# A helical minibinder against a helix-turn-helix domain protein

The starting design is a 64-residue minibinder with two helices, set against a helix-turn-helix domain protein.

Target: MRREWTKDEETYMYRRYLNQSVKTTAKFLNRSISSVKHKARKMGLNHYYGERISAKTLAKCFHSDISVIVRWIDKYDLPCKKVKLKNQTRYLIDVAEFWKWAENHKEIINWKKYERETLFPEPSWICYEWKKDNGKPERHGNKITDFEKLSIKNMLRKGMSNKEIAKEIHRTYEATKHITKTVFC

Starting binder: GETIKQRAERILERMIDTLEEMGEVKEEAKEEGVSEEAQDIMLVAFDDLIDSADTVVDLIDELS

Predicted structure:
């Protein structure tokens, strides 16, 4: 059940959302990041819209380390502007140029890690790419947890197939087959 | 008395007010034709303050 938005909360969004991170806004309002982003979209507020952002901020939008963005710049020619500071260099990326570049580099980007609705305006094709990557296993190679073992046991008791279970736990079919053979032992 | 958490929350509010003013100054700099290099440095400073504010949010969570 969703908590309704008050006039005061909406006023805060109008004044501050574009000048601070979604994380900071969510903390101040005591709301989830998802709730704040959804409300901002309905209010017509675009975070970092039409401006240059740092490589660090872009990496945050993909829940990734800055090294991923640097690789996109160095290896895959992501357009950027270098800002020379006294003891360091920073990279600024124009969001519109990012999307244009990304359209031609869709296959090297892990869209499952992209935080939807953080880079406005989003292109029409993003929904398809995001959904396509949803089926890729995220936990390939990770150790199975005790909680995960319990969940798999329950799925097996419900009659779910190894393919269905693999999708649910975000692991490969091969890894899931191994796990389901051993989970009751 | 005022707790350390309350002090951190007040600090965060001041950082947010500063970010709002920096945004205004950045837009004015564009309108006045301040050099592109200066505008880029302003953007870096703005982005760094956003990161610092997020760190203060983490501090407040730790104090909770």
């Amino acid at each position: 059940m969703r908590r309704e938005w008050t006039k005061d909360e909406e006023t805060y969004m109008y004044r501050r959302y574009l000048n601070q991170s979604v994380k900071t806004t969510a903390k101040f309002l005591n709301r989830s990041i998802s709730s704040v982003k959804h409300k901002a979209r309905k209010m017509g507020l675009n975070h970092y819209y039409g401006e240059r952002i740092s490589a660090k901020t872009l990496a945050k939008c993909f829940h990734s380390d800055i090294s991923v963005i640097v690789r996109w710049i160095d290896k895959y020619d992501l357009p950027c502007k270098k800002v020379k500071l006294k003891n360091q260099t920073r990279y600024l990326i124009d969001v519109a140029e990012f999307w244009k570049w990304a359209e031609n580099h869709k296959e090297i980007i892990n869209w499952k890690k992209y935080e939807r609705e953080t880079l406005f305006p989003e292109p029409s094709w993003i929904c398809y790419e995001w959904k396509k990557d949803n089926g890729k296993p995220e936990r390939h190679g990770n150790k199975i947890t005790d909680f995960e073992k319990l969940s798999i046991k329950n799925m097996l008791r419900k009659g779910m197939s190894n393919k269905e279970i693999a999708k649910e736990i975000h692991r490969t079919y091969e890894a899931t087959k191994h796990i389901t053979k051993t989970v009751f032992c | 008395g005022e707790t350390i958490k309350q002090r951190a929350e007040r600090i965060l509010e001041r950082m947010i007010d500063t970010l709002e003013e920096m945004g205004e100054v950045k837009e004015e700099a564009k309108e006045e034709g301040v050099s592109e290099e200066a505008q880029d440095i302003m953007l870096v400073a703005f982005d760094d303050l956003i990161d610092s504010a997020d760190t203060v949010v983490d501090l407040i969570d730790e104090l909770s």

Binder helix 2 makes most of the contacts, running from the target's strands around K81 and R90, past N19, to K23 and K27. Binder helix 1 lies against target R15, R16 and T24. All structures here are computed, and every verdict reflects a prediction about the interface, not a measured affinity. Each mutant is made from, and compared with, the best design so far, called the incumbent.

## Helix 2, from target N19 to the strands

F46->H is predicted to be strongly beneficial. The binder's phenylalanine only rests against target N19, whereas histidine keeps that contact and adds a hydrogen bond to the N19 backbone. A ring that can also satisfy a polar group probably suits this site better. The mutant becomes the incumbent.

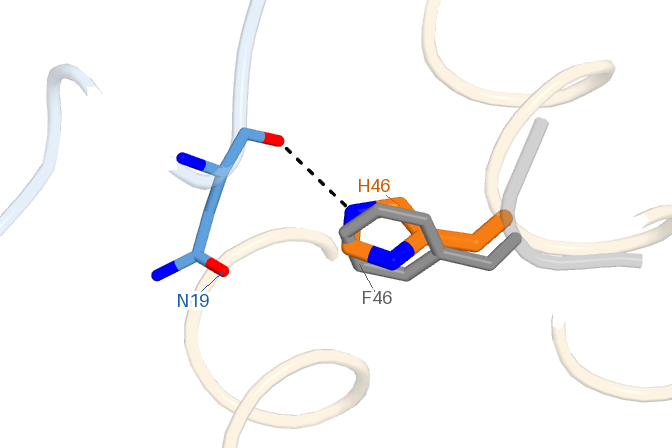
F46->H beside target N19, with the old side chain in gray, the new one in orange and the target's residues in blue. Only one of the repeated predictions is pictured each time, with dashes for its possible hydrogen bonds; the description keeps to bonds found in a majority of the models.

The calculation favors E31->A/D40->A. Binder position 31 has no steady target contact before or after. D40 gives up salt bridges to target R52 and K81 and contact with V83 and L92, leaving alanine against K81, while binder E37 replaces E36 as that lysine's salt-bridge partner. These contacts do not explain the gain, and neither mutation can be credited alone. Both are carried forward.

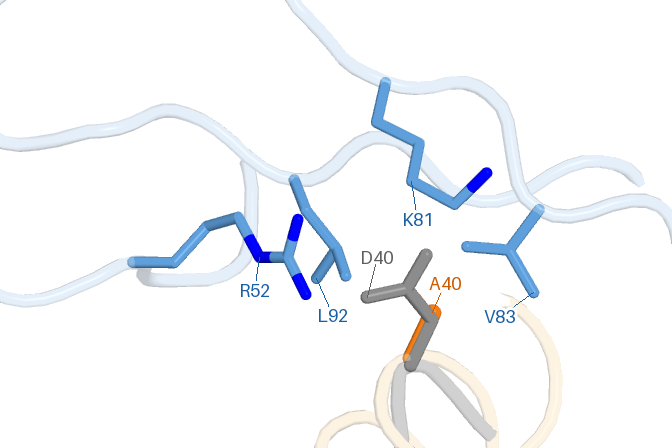
D40->A with target R52, K81, V83 and L92.

V44->I is predicted to be neutral. The binder's valine lies against target V83 and R90, and the larger isoleucine also reaches L92. The added nonpolar contact brings no evident advantage, so the incumbent stands.

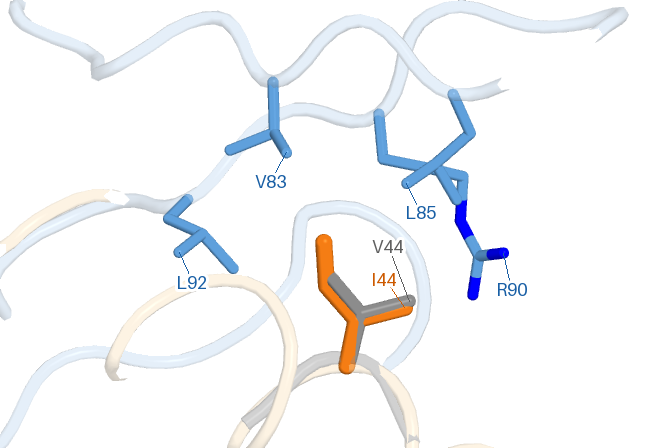
V44->I with target V83, L85, R90 and L92.

V44->I/D47->E/E62->A is predicted to be beneficial. Binder I44 again reaches target L92. The longer E47 keeps aspartate's hydrogen bonds to target S54 and T57, rests against S54 and bonds to its backbone too. Binder position 62 has no steady contact either way. Since V44->I alone is neutral, the extra reach at 47 is a plausible cause, though it is not isolated. All three mutations are kept.

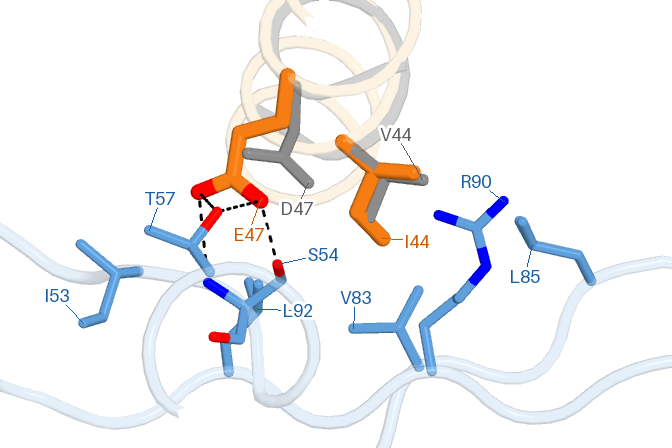
V44->I and D47->E with target I53, S54, T57, V83, L85, R90 and L92.

## The target's R15 to K27 stretch

E20->Y makes no appreciable difference to the prediction. The binder's glutamate forms salt bridges with target R15 and R16, and tyrosine lies against the same arginines without a charge. The ring may compensate, or the bridges may contribute little. E20 stays.

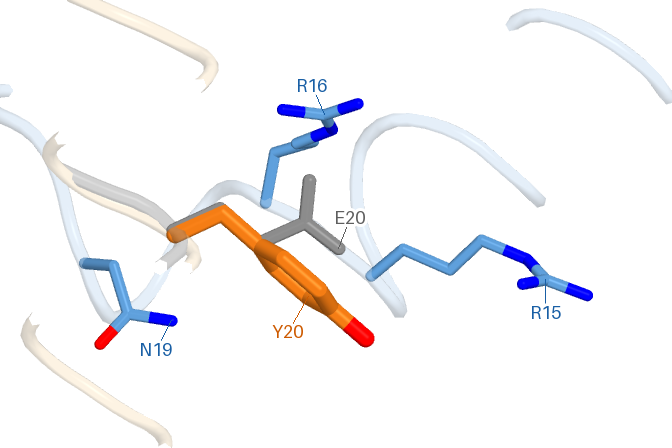
E20->Y with target R15, R16 and N19.

The calculation strongly disfavors E20->D/I50->F. The shorter D20 loses the salt bridges and only grazes target R16 and N19. Binder I50 sits against target Q20 and S21, and phenylalanine extends to N19 as well. Because tyrosine at 20 gives up the same bridges harmlessly, suspicion falls on a ring too bulky for position 50. The pair is discarded.

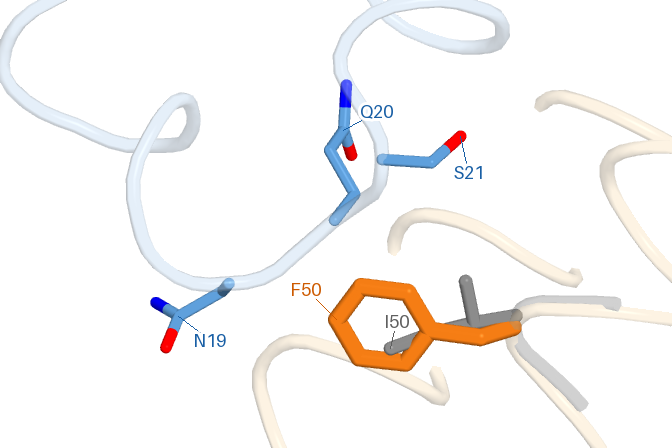
I50->F with target N19, Q20 and S21.

D17->M/I50->D is predicted to be severely deleterious. The mutant cannot be placed reliably on the target, so its contacts are unknown. It removes the acid that pairs with target R16 and puts a charge where isoleucine meets target Q20 and S21. Either could be costly, and neither is kept.

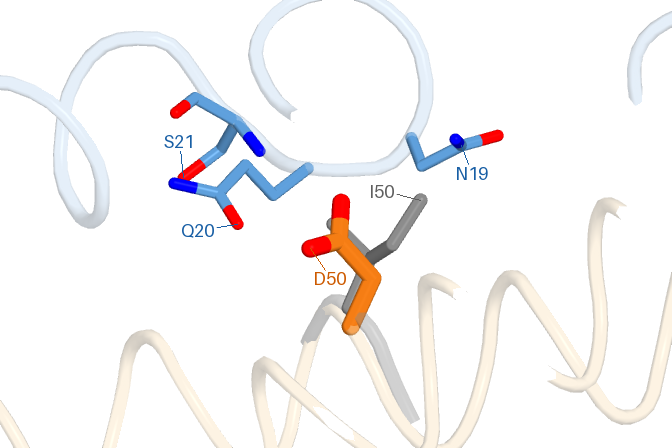
I50->D laid onto the earlier design's pose, with target N19, Q20 and S21.

D58->Q/D61->E is disfavored by the calculation. The binder's aspartates form salt bridges with target K23 and K27, respectively, while their replacements hardly reach those lysines. Glutamine lacks the charge, and glutamate keeps it but loses the bridge anyway, suggesting that length matters too. The aspartates remain.

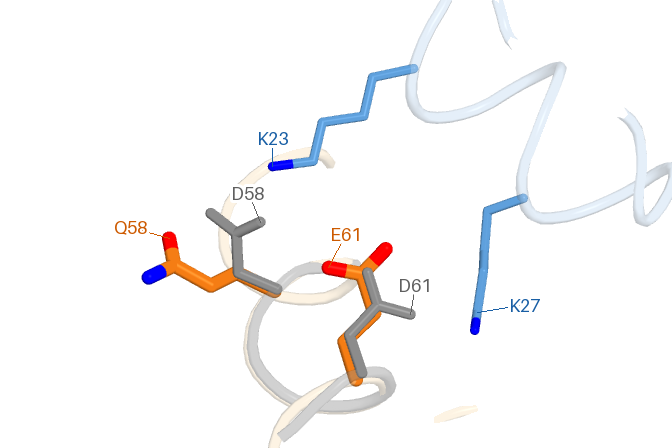
D58->Q and D61->E with target K23 and K27.

## The target's strands and their neighbors

For L19->P/I44->K, the prediction is strongly deleterious. Binder L19 makes only glancing contact, but proline there is likely to distort helix 1. K44 abandons target V83 and L92 and brings a positive charge close to R90. Elsewhere, binder H46 loses its backbone hydrogen bond and I16 leaves target T24. Helix damage and repulsion are both credible causes, and the incumbent is retained.

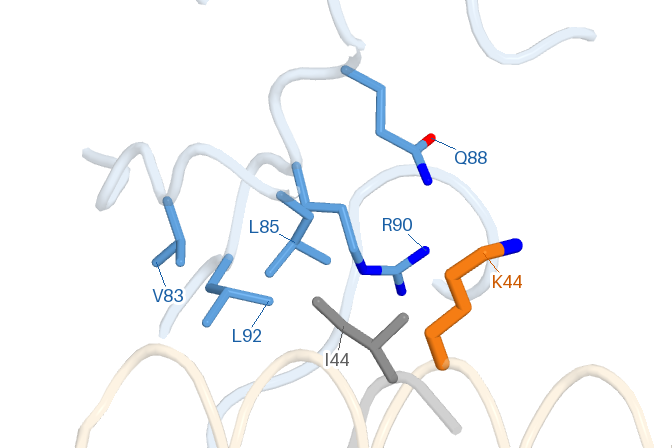
I44->K with target V83, L85, Q88, R90 and L92.

A40->D/E47->Q is predicted to be beneficial. Where alanine now only skims the target, the restored D40 forms salt bridges with target R52 and K81 and lies against V83 and L92. Binder Q47 keeps the hydrogen bonds to target S54 and T57, touches I53 and adds a bond to the R52 backbone. Unlike glutamate, an amide can both donate and accept hydrogen bonds, which may suit this strand. The shares of the two mutations are unknown, particularly as D40 was earlier removed in a favored mutant. This pair enters the incumbent.

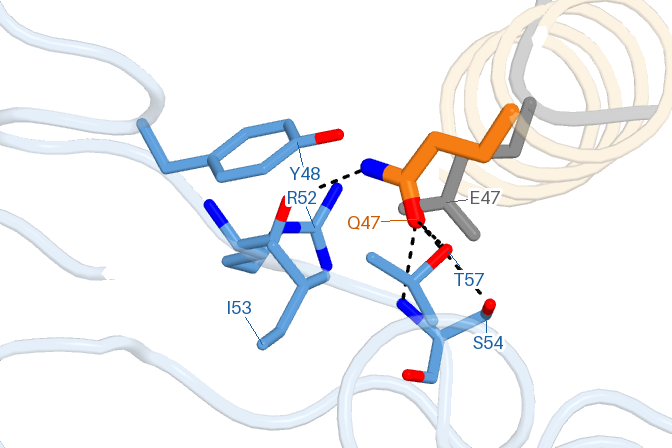
E47->Q with target Y48, R52, I53, S54 and T57.

L19->I/L43->F/I50->A is heavily disfavored. Binder position 19 loses its marginal contact, and F43 adds target I53 to leucine's partners, R52 and L92. A50 no longer reaches target N19, Q20 or S21. Binder H46 and Q47 also lose their bonds to the backbones of target N19 and R52, respectively. A gap at 50 or crowding at 43 could unseat the middle of the helix. None of the three is kept.

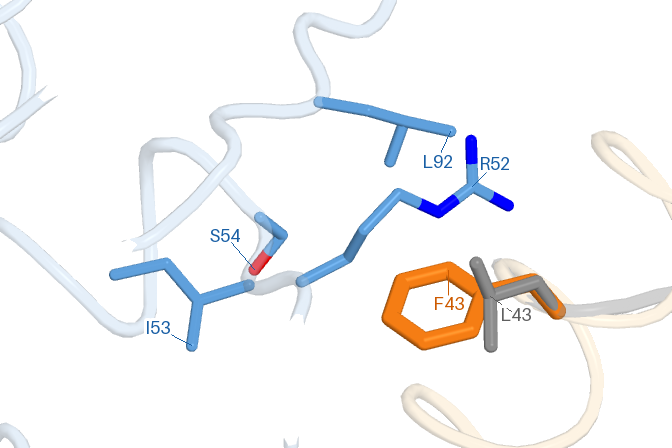
L43->F, with the old binder laid onto the new pose, beside target R52, I53, S54 and L92.

## Helix 1 against the target

The calculation is indifferent to E20->A. Alanine loses the salt bridges to target R15 and R16 but still touches R16, to which binder I16 gains a backbone hydrogen bond. Together with the tyrosine result, this suggests that the charge at 20 is dispensable. The incumbent is unchanged.

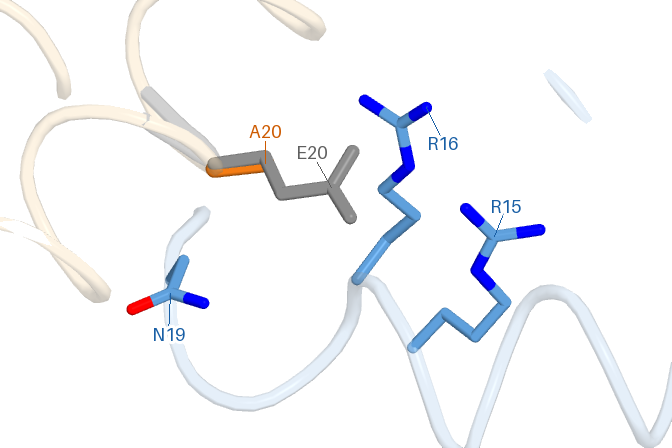
E20->A with target R15, R16 and N19.

I16->K is predicted to be highly deleterious. The binder's isoleucine nestles among target R16, Q20, T24 and F28, whereas lysine finds no steady partner. The pose shifts, and binder H46 loses target N19. A positive charge is probably unwelcome in this partly nonpolar site beside an arginine, so I16 is retained.

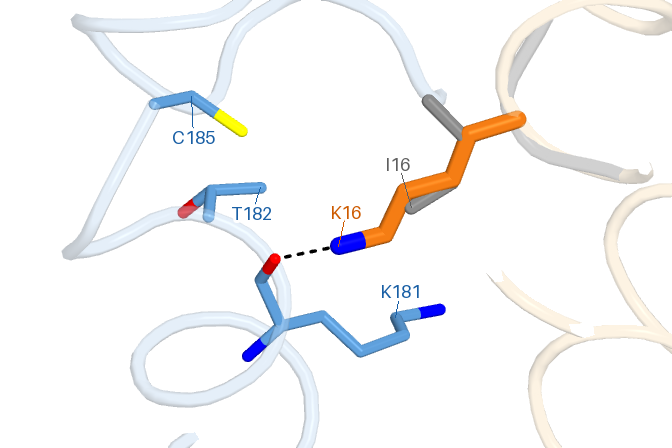
I16->K, with the old binder laid onto the new pose, beside target K181, T182 and C185.

## Along the length of helix 2

D51->E comes out neutral in the calculation. The binder's aspartate forms salt bridges with target K56 and K60, while glutamate simply lies against them. Perhaps a nearby negative charge is enough for these flexible side chains. D51 stays.

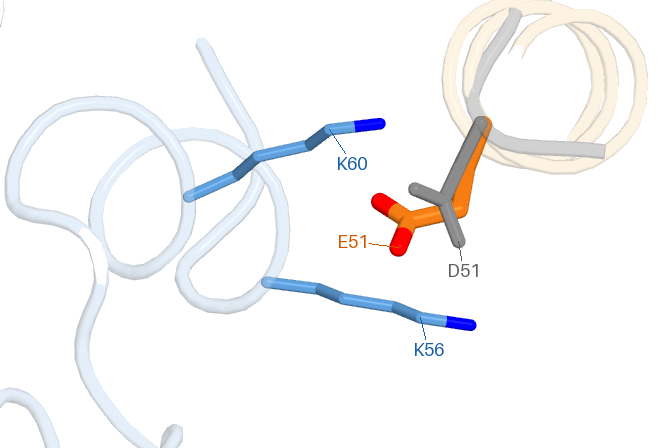
D51->E with target K56 and K60.

A strongly deleterious effect is predicted for I50->L/D61->V. Binder L50 keeps target Q20 and S21 but loses N19, and V61 forfeits the salt bridge to target K27. Both positions have changed in earlier disfavored mutants, so either the altered shape or the lost charge may be responsible. The pair is dropped.

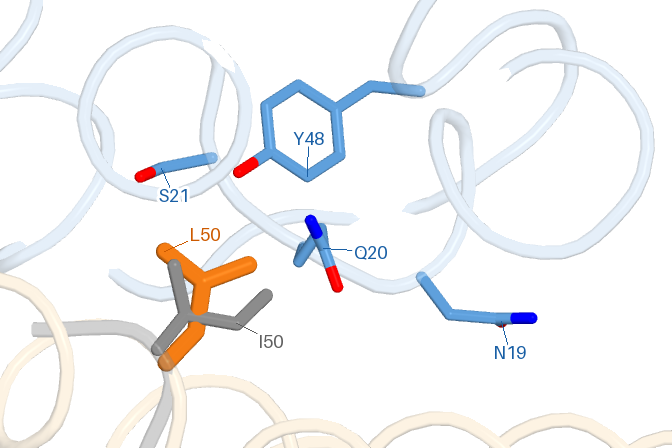
I50->L with target N19, Q20, S21 and Y48.

E36->P is predicted to be neutral. The binder's salt bridge to target K81 gives way to slight contact. Position 36 lies near the start of helix 2, where proline is usually easier to accommodate, and binder D40 offers K81 another partner. The incumbent holds.

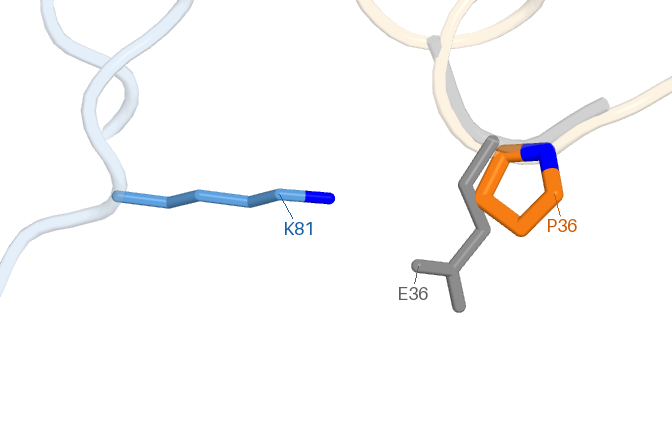
E36->P with target K81.

The calculation disfavors E36->D/D40->V. Binder D36 bridges to both target R52 and K81. V40 keeps contact with target V83 and L92 but loses its own bridges. Since position 36 tolerates even proline, valine is the likelier cause. Lost charge cannot be the whole explanation, because A40 appears in favored mutants, and valine's branched shape and weaker helix preference may matter. Neither mutation is kept.

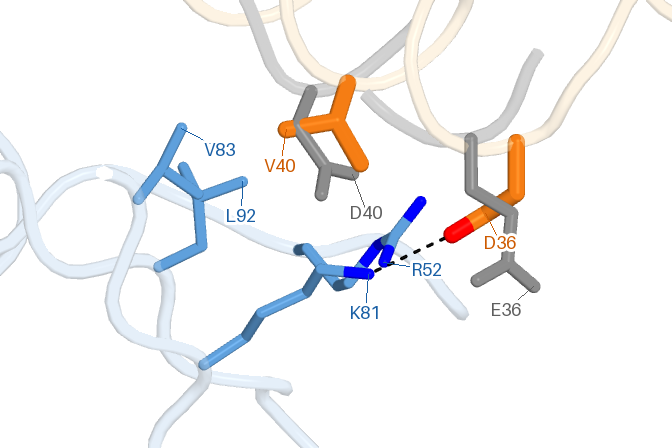
E36->D and D40->V with target R52, K81, V83 and L92.

## The design and its interface

The best design overall is the incumbent produced by A40->D/E47->Q. Relative to the start it carries E31->A/V44->I/F46->H/D47->Q/E62->A. The calculation favors it by a wide margin and models its interface with confidence.

Final binder: GETIKQRAERILERMIDTLEEMGEVKEEAKAEGVSEEAQDIMLIAHQDLIDSADTVVDLIDALS

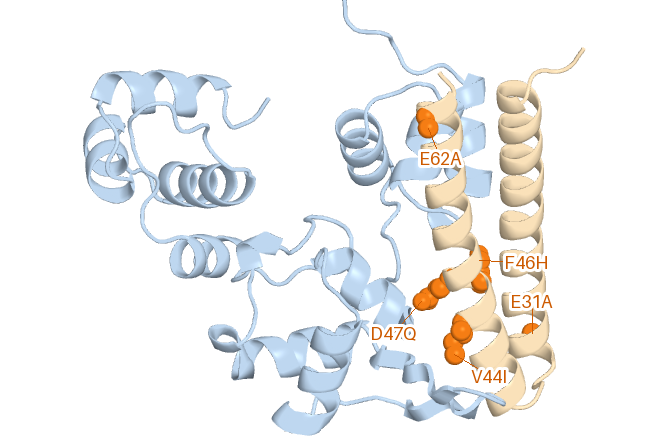
The final complex, with the target in pale blue, the binder in pale orange and side chains that differ from the start as orange spheres.

The predictions favor a binder that combines fitted nonpolar side chains with hydrogen bonds to the target's backbone. The clearest evidence supports isoleucine at binder position 16, against target T24 and F28, and histidine at 46, bonded to target N19. Combined mutations also support glutamine at 47, along target R52 to T57, and isoleucine at 50, since every mutant replacing it is strongly disfavored. Valine and isoleucine both serve at 44, beside target V83.

Around these positions, the favored design meets the target's basic residues with aspartates, including binder D40 for target R52 and K81, D58 for K23 and D61 for K27, although none is tested alone. Modelled salt bridges are not all needed, as those from binder positions 20, 36 and 51 can each be lost without a predicted cost. The calculation argues against lysine at 16 and, less directly, against lysine at 44, valine at 40, phenylalanine at 43 and proline within helix 1.